The target is a STAS (sulfate transporter and anti-sigma factor antagonist) protein from Bacillota, possibly a single domain of it.

Target sequence: MLNIKTERQKGKISFSLSGQFDMGTADILEDAVENEDLTGVQSIAFVLSKLEFIDSTGIGELIKYYRKFAGQGITMELINENPEIEEVLELIGVREIMAEN

Starting binder, an 80-residue minibinder: MSEEEERFRRVLIQSGLFFVYLLLAYGGISDEELDRYEERVKEDPEGTAEELFRMLSKYKPLEEILDREVRFIRYMERRQ

Modelled complex:
């Protein structure tokens, strides 16, 4: 099960993910993002620190959002304090994909 | 009968997607190609993974790529 807490401040939106982010739950994030009006939004953060699991499908969603938001001039961050999740991000190359230039 | 076969197929698809995103990270495929390779992984995970693996070898030694995949699969197994 994936749970998302959405917080909104002055041109910023934060999506905090907890539980399982995988092939079976990717739609839950899609719905949460679609429910937000991005007018005037300058930055979006996905907070992964409370995730218990992420697979390639979940990572693919993050990559696609990164590219979509970059095309709209919106800065995207991945905030994570969970070392197991960070290792997976590094194995797949997510930090490299999201690095500028 | 197919519970084990379904689990194996899910692992193959996850490994193929792992290769797609790693190749994207190395600059080996374009944005326009990404959706195509994702669809191909889902349709033919074994054949597409073989192609992606050959493409990845242009950027890193095969042993490094395989080490990353093994570590990813072990991560997935611990969480099942």
């Amino acid at each position: 099960m994936l749970n998302i807490k959405t917080e909104r401040q002055k041109g910023k939106i934060s999506f905090s993910l907890s539980g399982q982010f995988d092939m079976g739950t990717a739609d839950i994030l899609e719905d949460a993002v679609e429910n937000e009006d991005l007018t005037g939004v300058q930055s979006i953060a996905f907070v992964l620190s409370k995730l218990e699991f992420i697979d390639s499908t979940g990572i693919g969603e993050l990559i696609k959002y990164y590219r979509k938001f970059a095309g709209q001039g919106i800065t995207m961050e991945l905030i994570n304090e969970n070392p197991e999740i960070e290792e997976v991000l590094e194995l797949i190359g997510v930090r490299e994909i999201m690095a500028e230039n | 009968m197919s519970e084990e076969e379904e689990r194996f197929r899910r692992v193959l698809i996850q490994s193929g997607l792992f290769f797609v995103y790693l190749l994207l990270a190395y600059g080996g495929i374009s944005d326009e190609e990404l959706d195509r390779y994702e669809e191909r992984v889902k349709e033919d995970p074994e054949g597409t993974a073989e192609e992606l693996f050959r493409m990845l070898s242009k950027y890193k030694p095969l042993e490094e790529i395989l080490d990353r995949e093994v570590r990813f699969i072990r991560y997935m197994e611990r969480r099942q």

The site is largely helical. Target residues I63, V88, L91, I92 and I97 form a hydrophobic surface, bordered by basic K64 and R67, acidic E84 and E87, and a loop running from E52 through F53 and D55 into the helix at S56 and T57. The binder meets it with helices 1, 2 and 4.

All structures and binding outcomes here are computational predictions, and none has been measured. Each variant is compared with the template, the best design up to that point.

## Tyrosine at 14

Changing Q to Y at position 14, in helix 1, gives a large predicted loss. The glutamine hydrogen-bonds to target D55, S56 and T57, while the tyrosine holds no stable contact. The ring is probably too bulky for this polar spot.

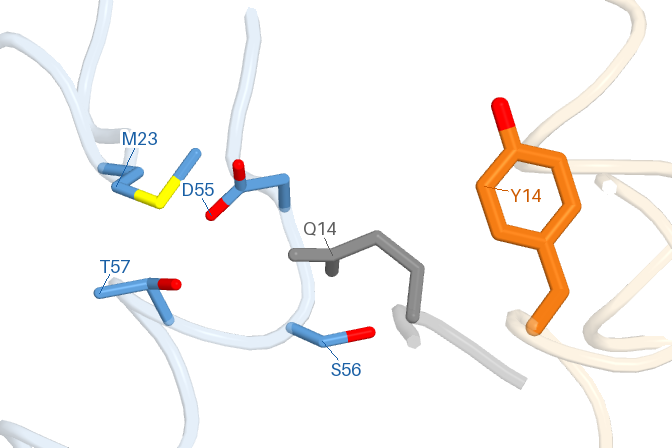
Q to Y at position 14 near target D55, S56 and T57, with the old side chain gray, the new one orange and the target's residues blue. Here and below, any dashes link polar atoms that lie close in one sampled model; the discussion ignores those that don't recur across predictions.

## Asparagine at 21

Y to N at position 21, in helix 1, is disfavored by the calculation. The tyrosine lies across target S56, G60, I63 and I92. Asparagine still reaches both isoleucines and bonds to the S56 backbone, but leaves G60. A small polar group likely covers this hydrophobic surface poorly.

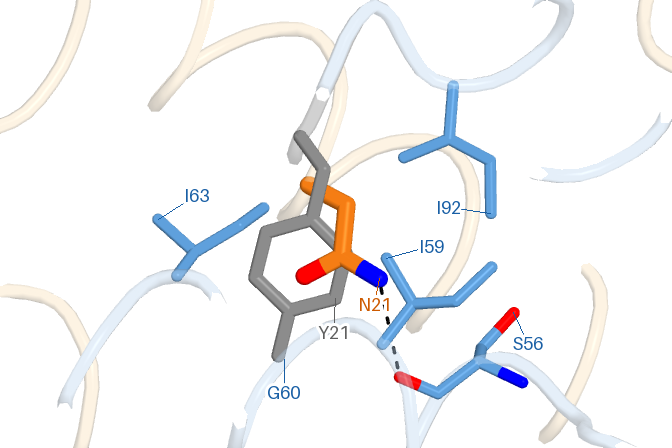
Y to N at position 21, with target S56, G60, I63 and I92.

## Isoleucine at 22

L to I at position 22, also in helix 1, brings a predicted loss. The leucine only grazes target L91, I92 and G93, whereas isoleucine rests against I92. However, binder L24 comes off target I97 and binder A25 off G93, so the β-branched side chain may shift how the helix sits.

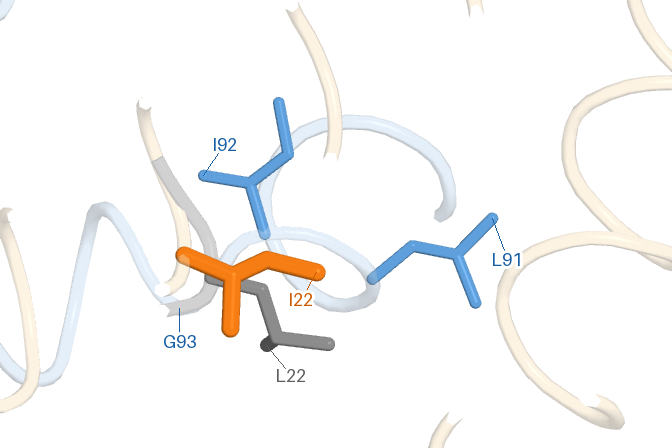
L to I at position 22, beside target L91, I92 and G93.

## Methionine at 18

The calculation favors F to M at position 18, in helix 1. Both side chains contact target L91 and I92, but binder L22 now settles onto I92, while A25 leaves G93. Flexible methionine may fit more easily than a rigid ring. This variant becomes the template.

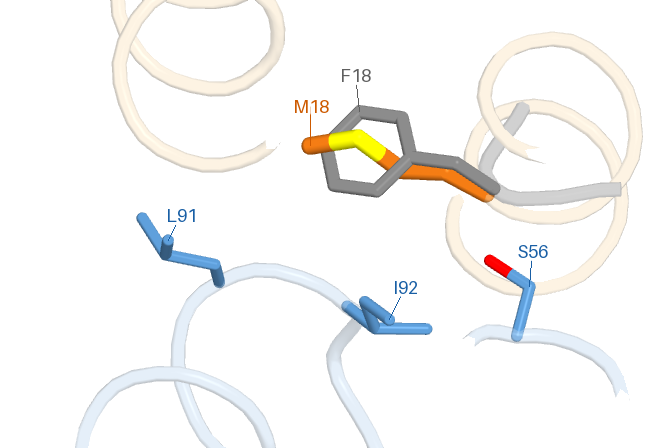
F to M at position 18, with target S56, L91 and I92.

## Phenylalanine at 22

L to F at position 22 is strongly disfavored by the calculation. The leucine now lies against target I92, but phenylalanine only brushes it and L91. Binder Q14 and R68 lose hydrogen bonds to target T57 and the L91 backbone, despite new polar contacts with target E96. As with isoleucine, a different shape seems to disturb neighboring contacts.

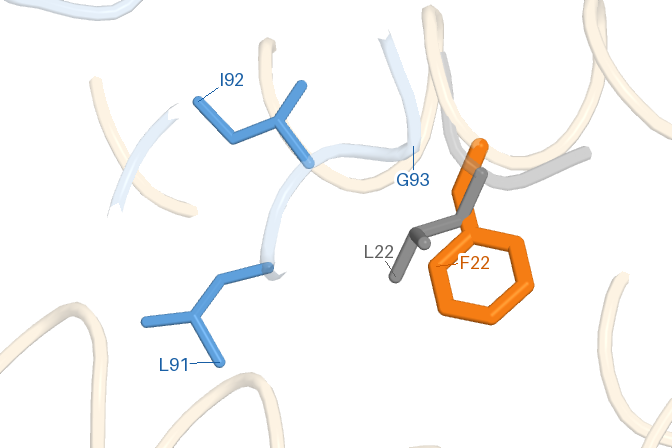
L to F at position 22, near target L91, I92 and G93.

## Methionine at 14

With Q to M at position 14, the result is a predicted loss. Methionine keeps the packing against target D55 and S56 and the main-chain bond to S56, but cannot reproduce the amide's hydrogen bonds. Similar size is apparently not enough here.

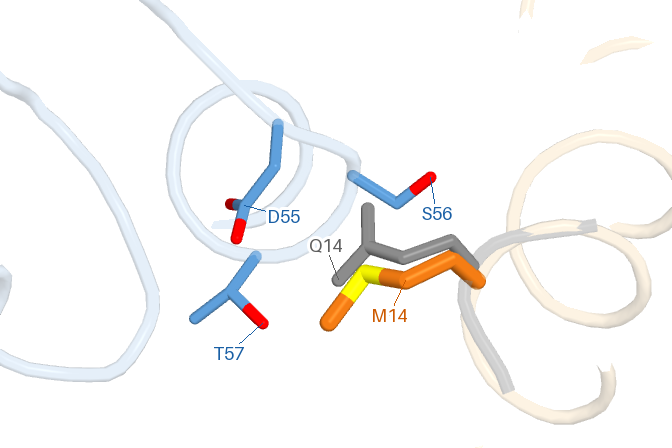
Q to M at position 14, with target D55, S56 and T57.

## Arginine at 75

Y to R at position 75, in helix 4, is disfavored by the calculation. The tyrosine sits on target F53 and V88 and hydrogen-bonds to the I54 backbone. Arginine keeps V88 and forms a salt bridge with target E87, but that does not appear to repay the loss of F53 and I54.

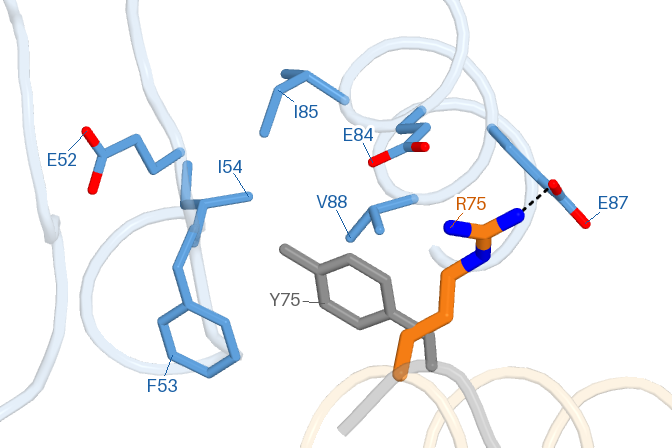
Y to R at position 75, among target F53, I54, E87 and V88.

## Histidine at 79

R to H at position 79, in helix 4, gives a predicted gain. Both residues contact target F53 and bond to the E52 backbone. Histidine exchanges the salt bridge with target E84 for a hydrogen bond and direct packing, so a compact ring may fit this edge better. The change is carried forward.

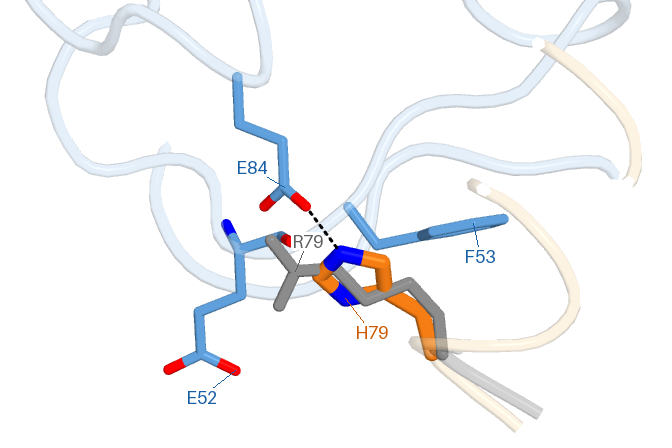
R to H at position 79, with target E52, F53 and E84.

## Leucine at 75

A large predicted loss follows from Y to L at position 75. Leucine touches target E87 and V88 but gives up F53, E84 and the bond to the I54 backbone. Like arginine, it leaves the loop unheld, and it offers no salt bridge in return, which may explain the steeper drop.

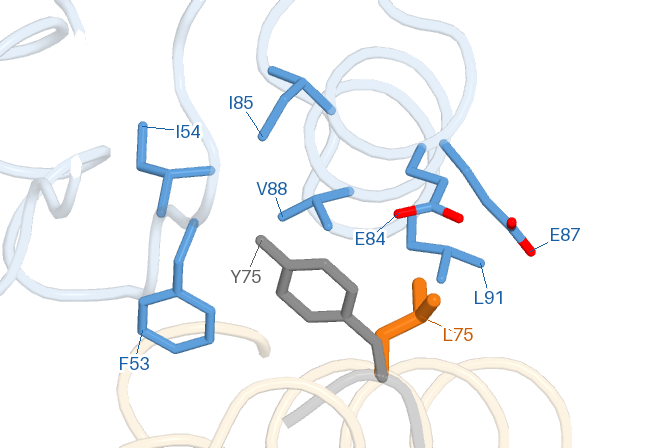
Y to L at position 75, among target F53, I54, E84, E87 and V88.

## Glutamate at 31

D to E at position 31, in helix 2, leaves the prediction essentially unchanged. The packing against target R67 goes, but the backbone hydrogen bond to it survives, suggesting that side-chain length matters little. The template keeps aspartate.

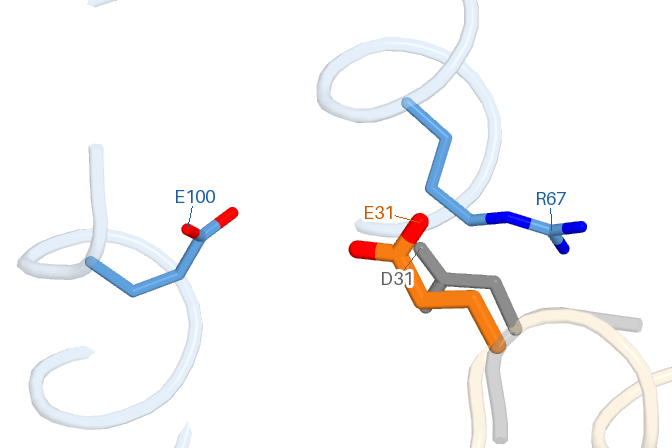
D to E at position 31, with target R67 and E100.

## Tyrosine at 10

R to Y at position 10, in helix 1, is favored by the calculation. The arginine has no lasting target contact, whereas tyrosine lies against target M23 and D55 and hydrogen-bonds to D55. Binder Q14 gives up its own bond to D55, but the added surface seems to outweigh that. Y10 joins the template.

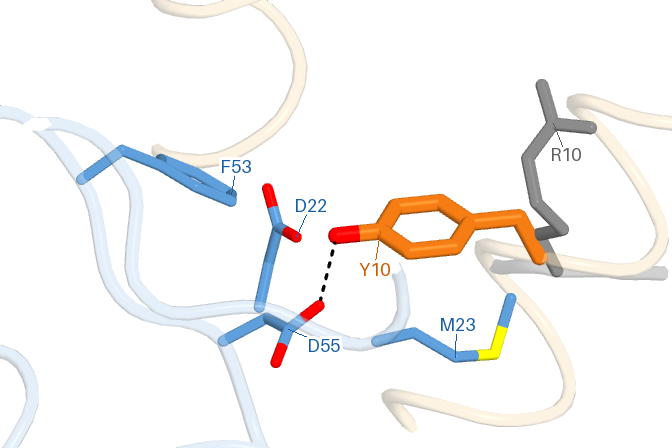
R to Y at position 10, near target D22, M23, F53 and D55.

## Phenylalanine at 24

The calculation is indifferent to L to F at position 24, in helix 1. Phenylalanine keeps the leucine's contact with target I97 and also reaches I63 and R67. The contacts do not explain why this earns nothing, and leucine stays.

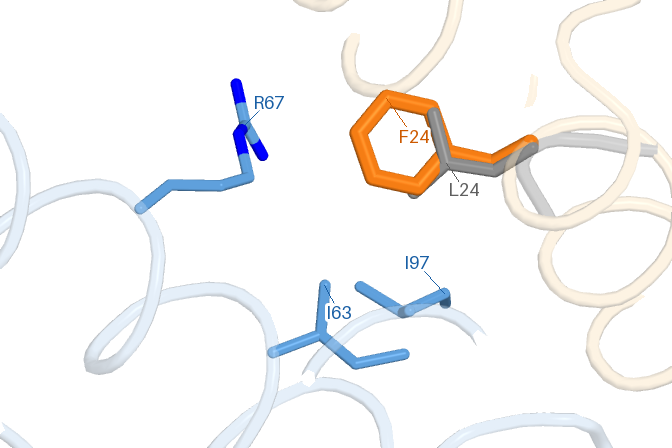
L to F at position 24, with target I63, R67 and I97.

## Proline at 10

Changing Y to P at position 10 produces a predicted loss. The contacts with target M23 and D55 vanish, although binder Q14 recovers its bond to D55. Proline lacks the tyrosine's reach and, with no backbone NH, may also strain the helix.

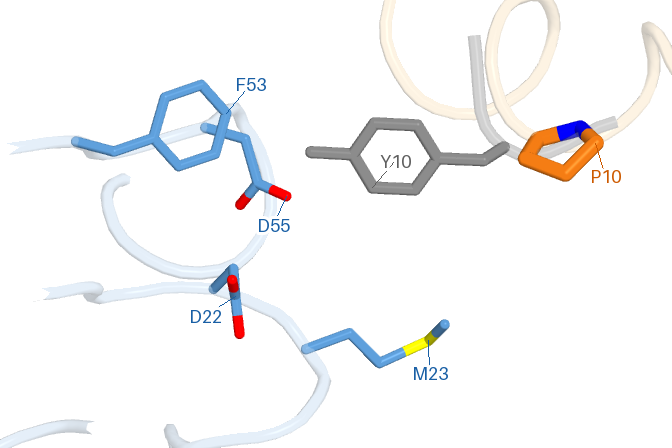
Y to P at position 10, near target D22, M23, F53 and D55.

## Glutamate at 34

L to E at position 34, in helix 2, is neutral in the calculation. Packing against target R67 gives way to a salt bridge with it, apparently an even trade. The change is not kept.

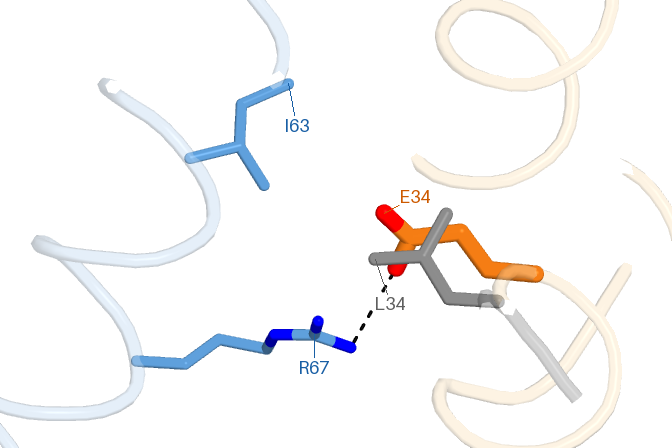
L to E at position 34, beside target I63 and R67.

## Aspartate at 14

The calculation disfavors Q to D at position 14. Aspartate hydrogen-bonds to target S56 but loses T57 and brings a negative charge close to target D55. Repulsion and shorter reach probably both contribute.

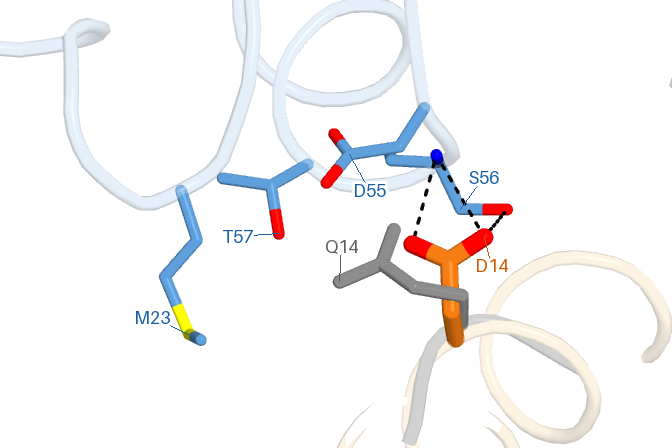
Q to D at position 14, with target M23, D55, S56 and T57.

## Tryptophan at 76

M to W at position 76, in helix 4, brings no clear predicted change. Either residue rests on target F53, and the larger ring finds no further partner. Methionine is retained.

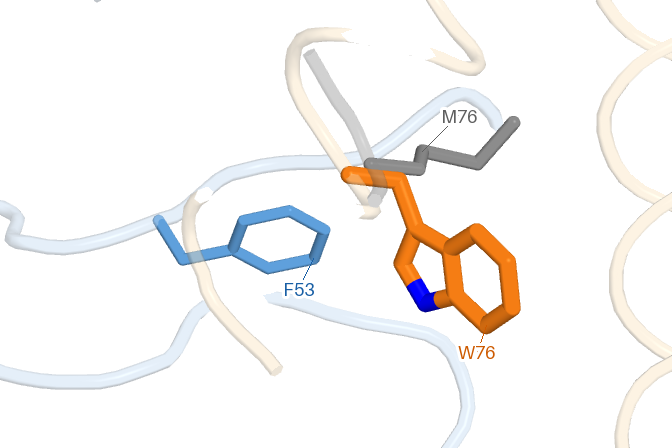
M to W at position 76, with target F53.

## Leucine at 21

For Y to L at position 21, the prediction stays about level. Leucine keeps target G60, I63 and I92 and trades S56 for I59. Set beside the asparagine result, this suggests that hydrophobic coverage matters more than the ring itself. The template keeps tyrosine.

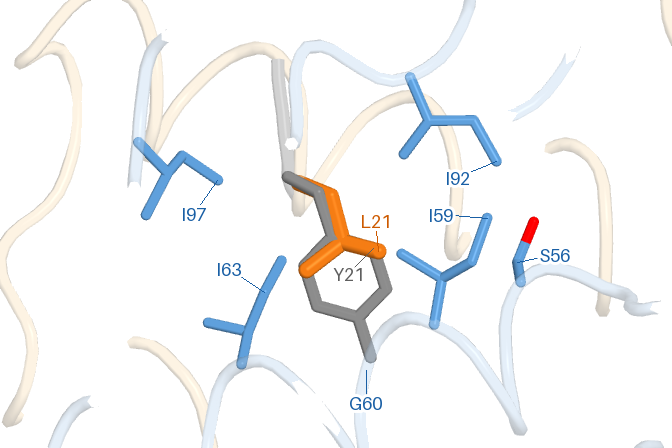
Y to L at position 21, among target S56, I59, G60, I63 and I92.

## Methionine at 34

L to M at position 34 yields neither a predicted gain nor a loss. Methionine leaves target R67 and only skims I63 and K64, and binder D31 loses its backbone bond to R67. These contacts seem to count for little, and the template stands.

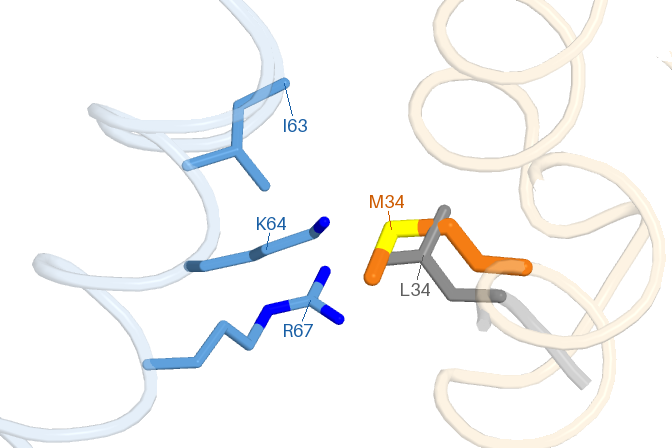
L to M at position 34, near target I63, K64 and R67.

## What the target wants

The best design carries F to M at position 18, R to H at position 79 and R to Y at position 10. Together they give a large predicted gain over the start, with a confidently modelled interface.

Final binder: MSEEEERFRYVLIQSGLMFVYLLLAYGGISDEELDRYEERVKEDPEGTAEELFRMLSKYKPLEEILDREVRFIRYMERHQ

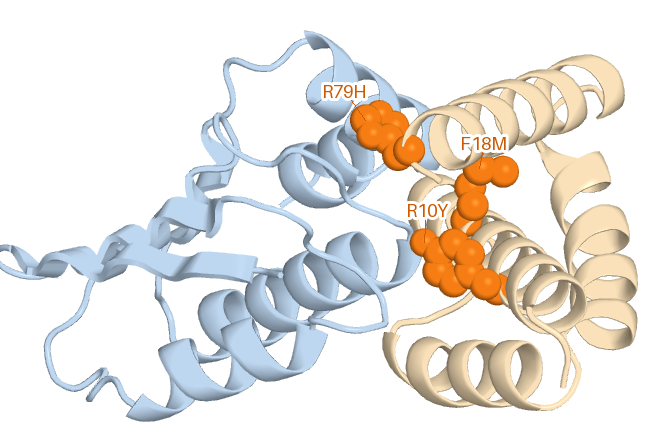
The final complex, with the target pale blue, the binder pale orange and side chains that differ from the start as orange spheres.

The predictions favor a binder that grips the target's F53 to T57 stretch from both helix 1 and helix 4. Binder position 14 calls for glutamine's neutral amide against target S56 and T57. Tyrosine suits position 10, over target M23 and D55, and position 75, where it contacts F53 and bonds to the I54 backbone. Histidine is preferred to arginine at 79, beside target F53 and E84.

Around target I92, the calculation favors well-fitted hydrophobic side chains: methionine at binder position 18, tyrosine or leucine at 21, and leucine at 22. Positions 24, 31, 34 and 76 tolerate the changes tried, without predicted benefit.

The predictions argue against bulk, negative charge or a nonpolar side chain at 14, proline at 10, a small polar residue at 21, β-branching or an aromatic ring at 22, and giving up the tyrosine at 75, even for a salt bridge.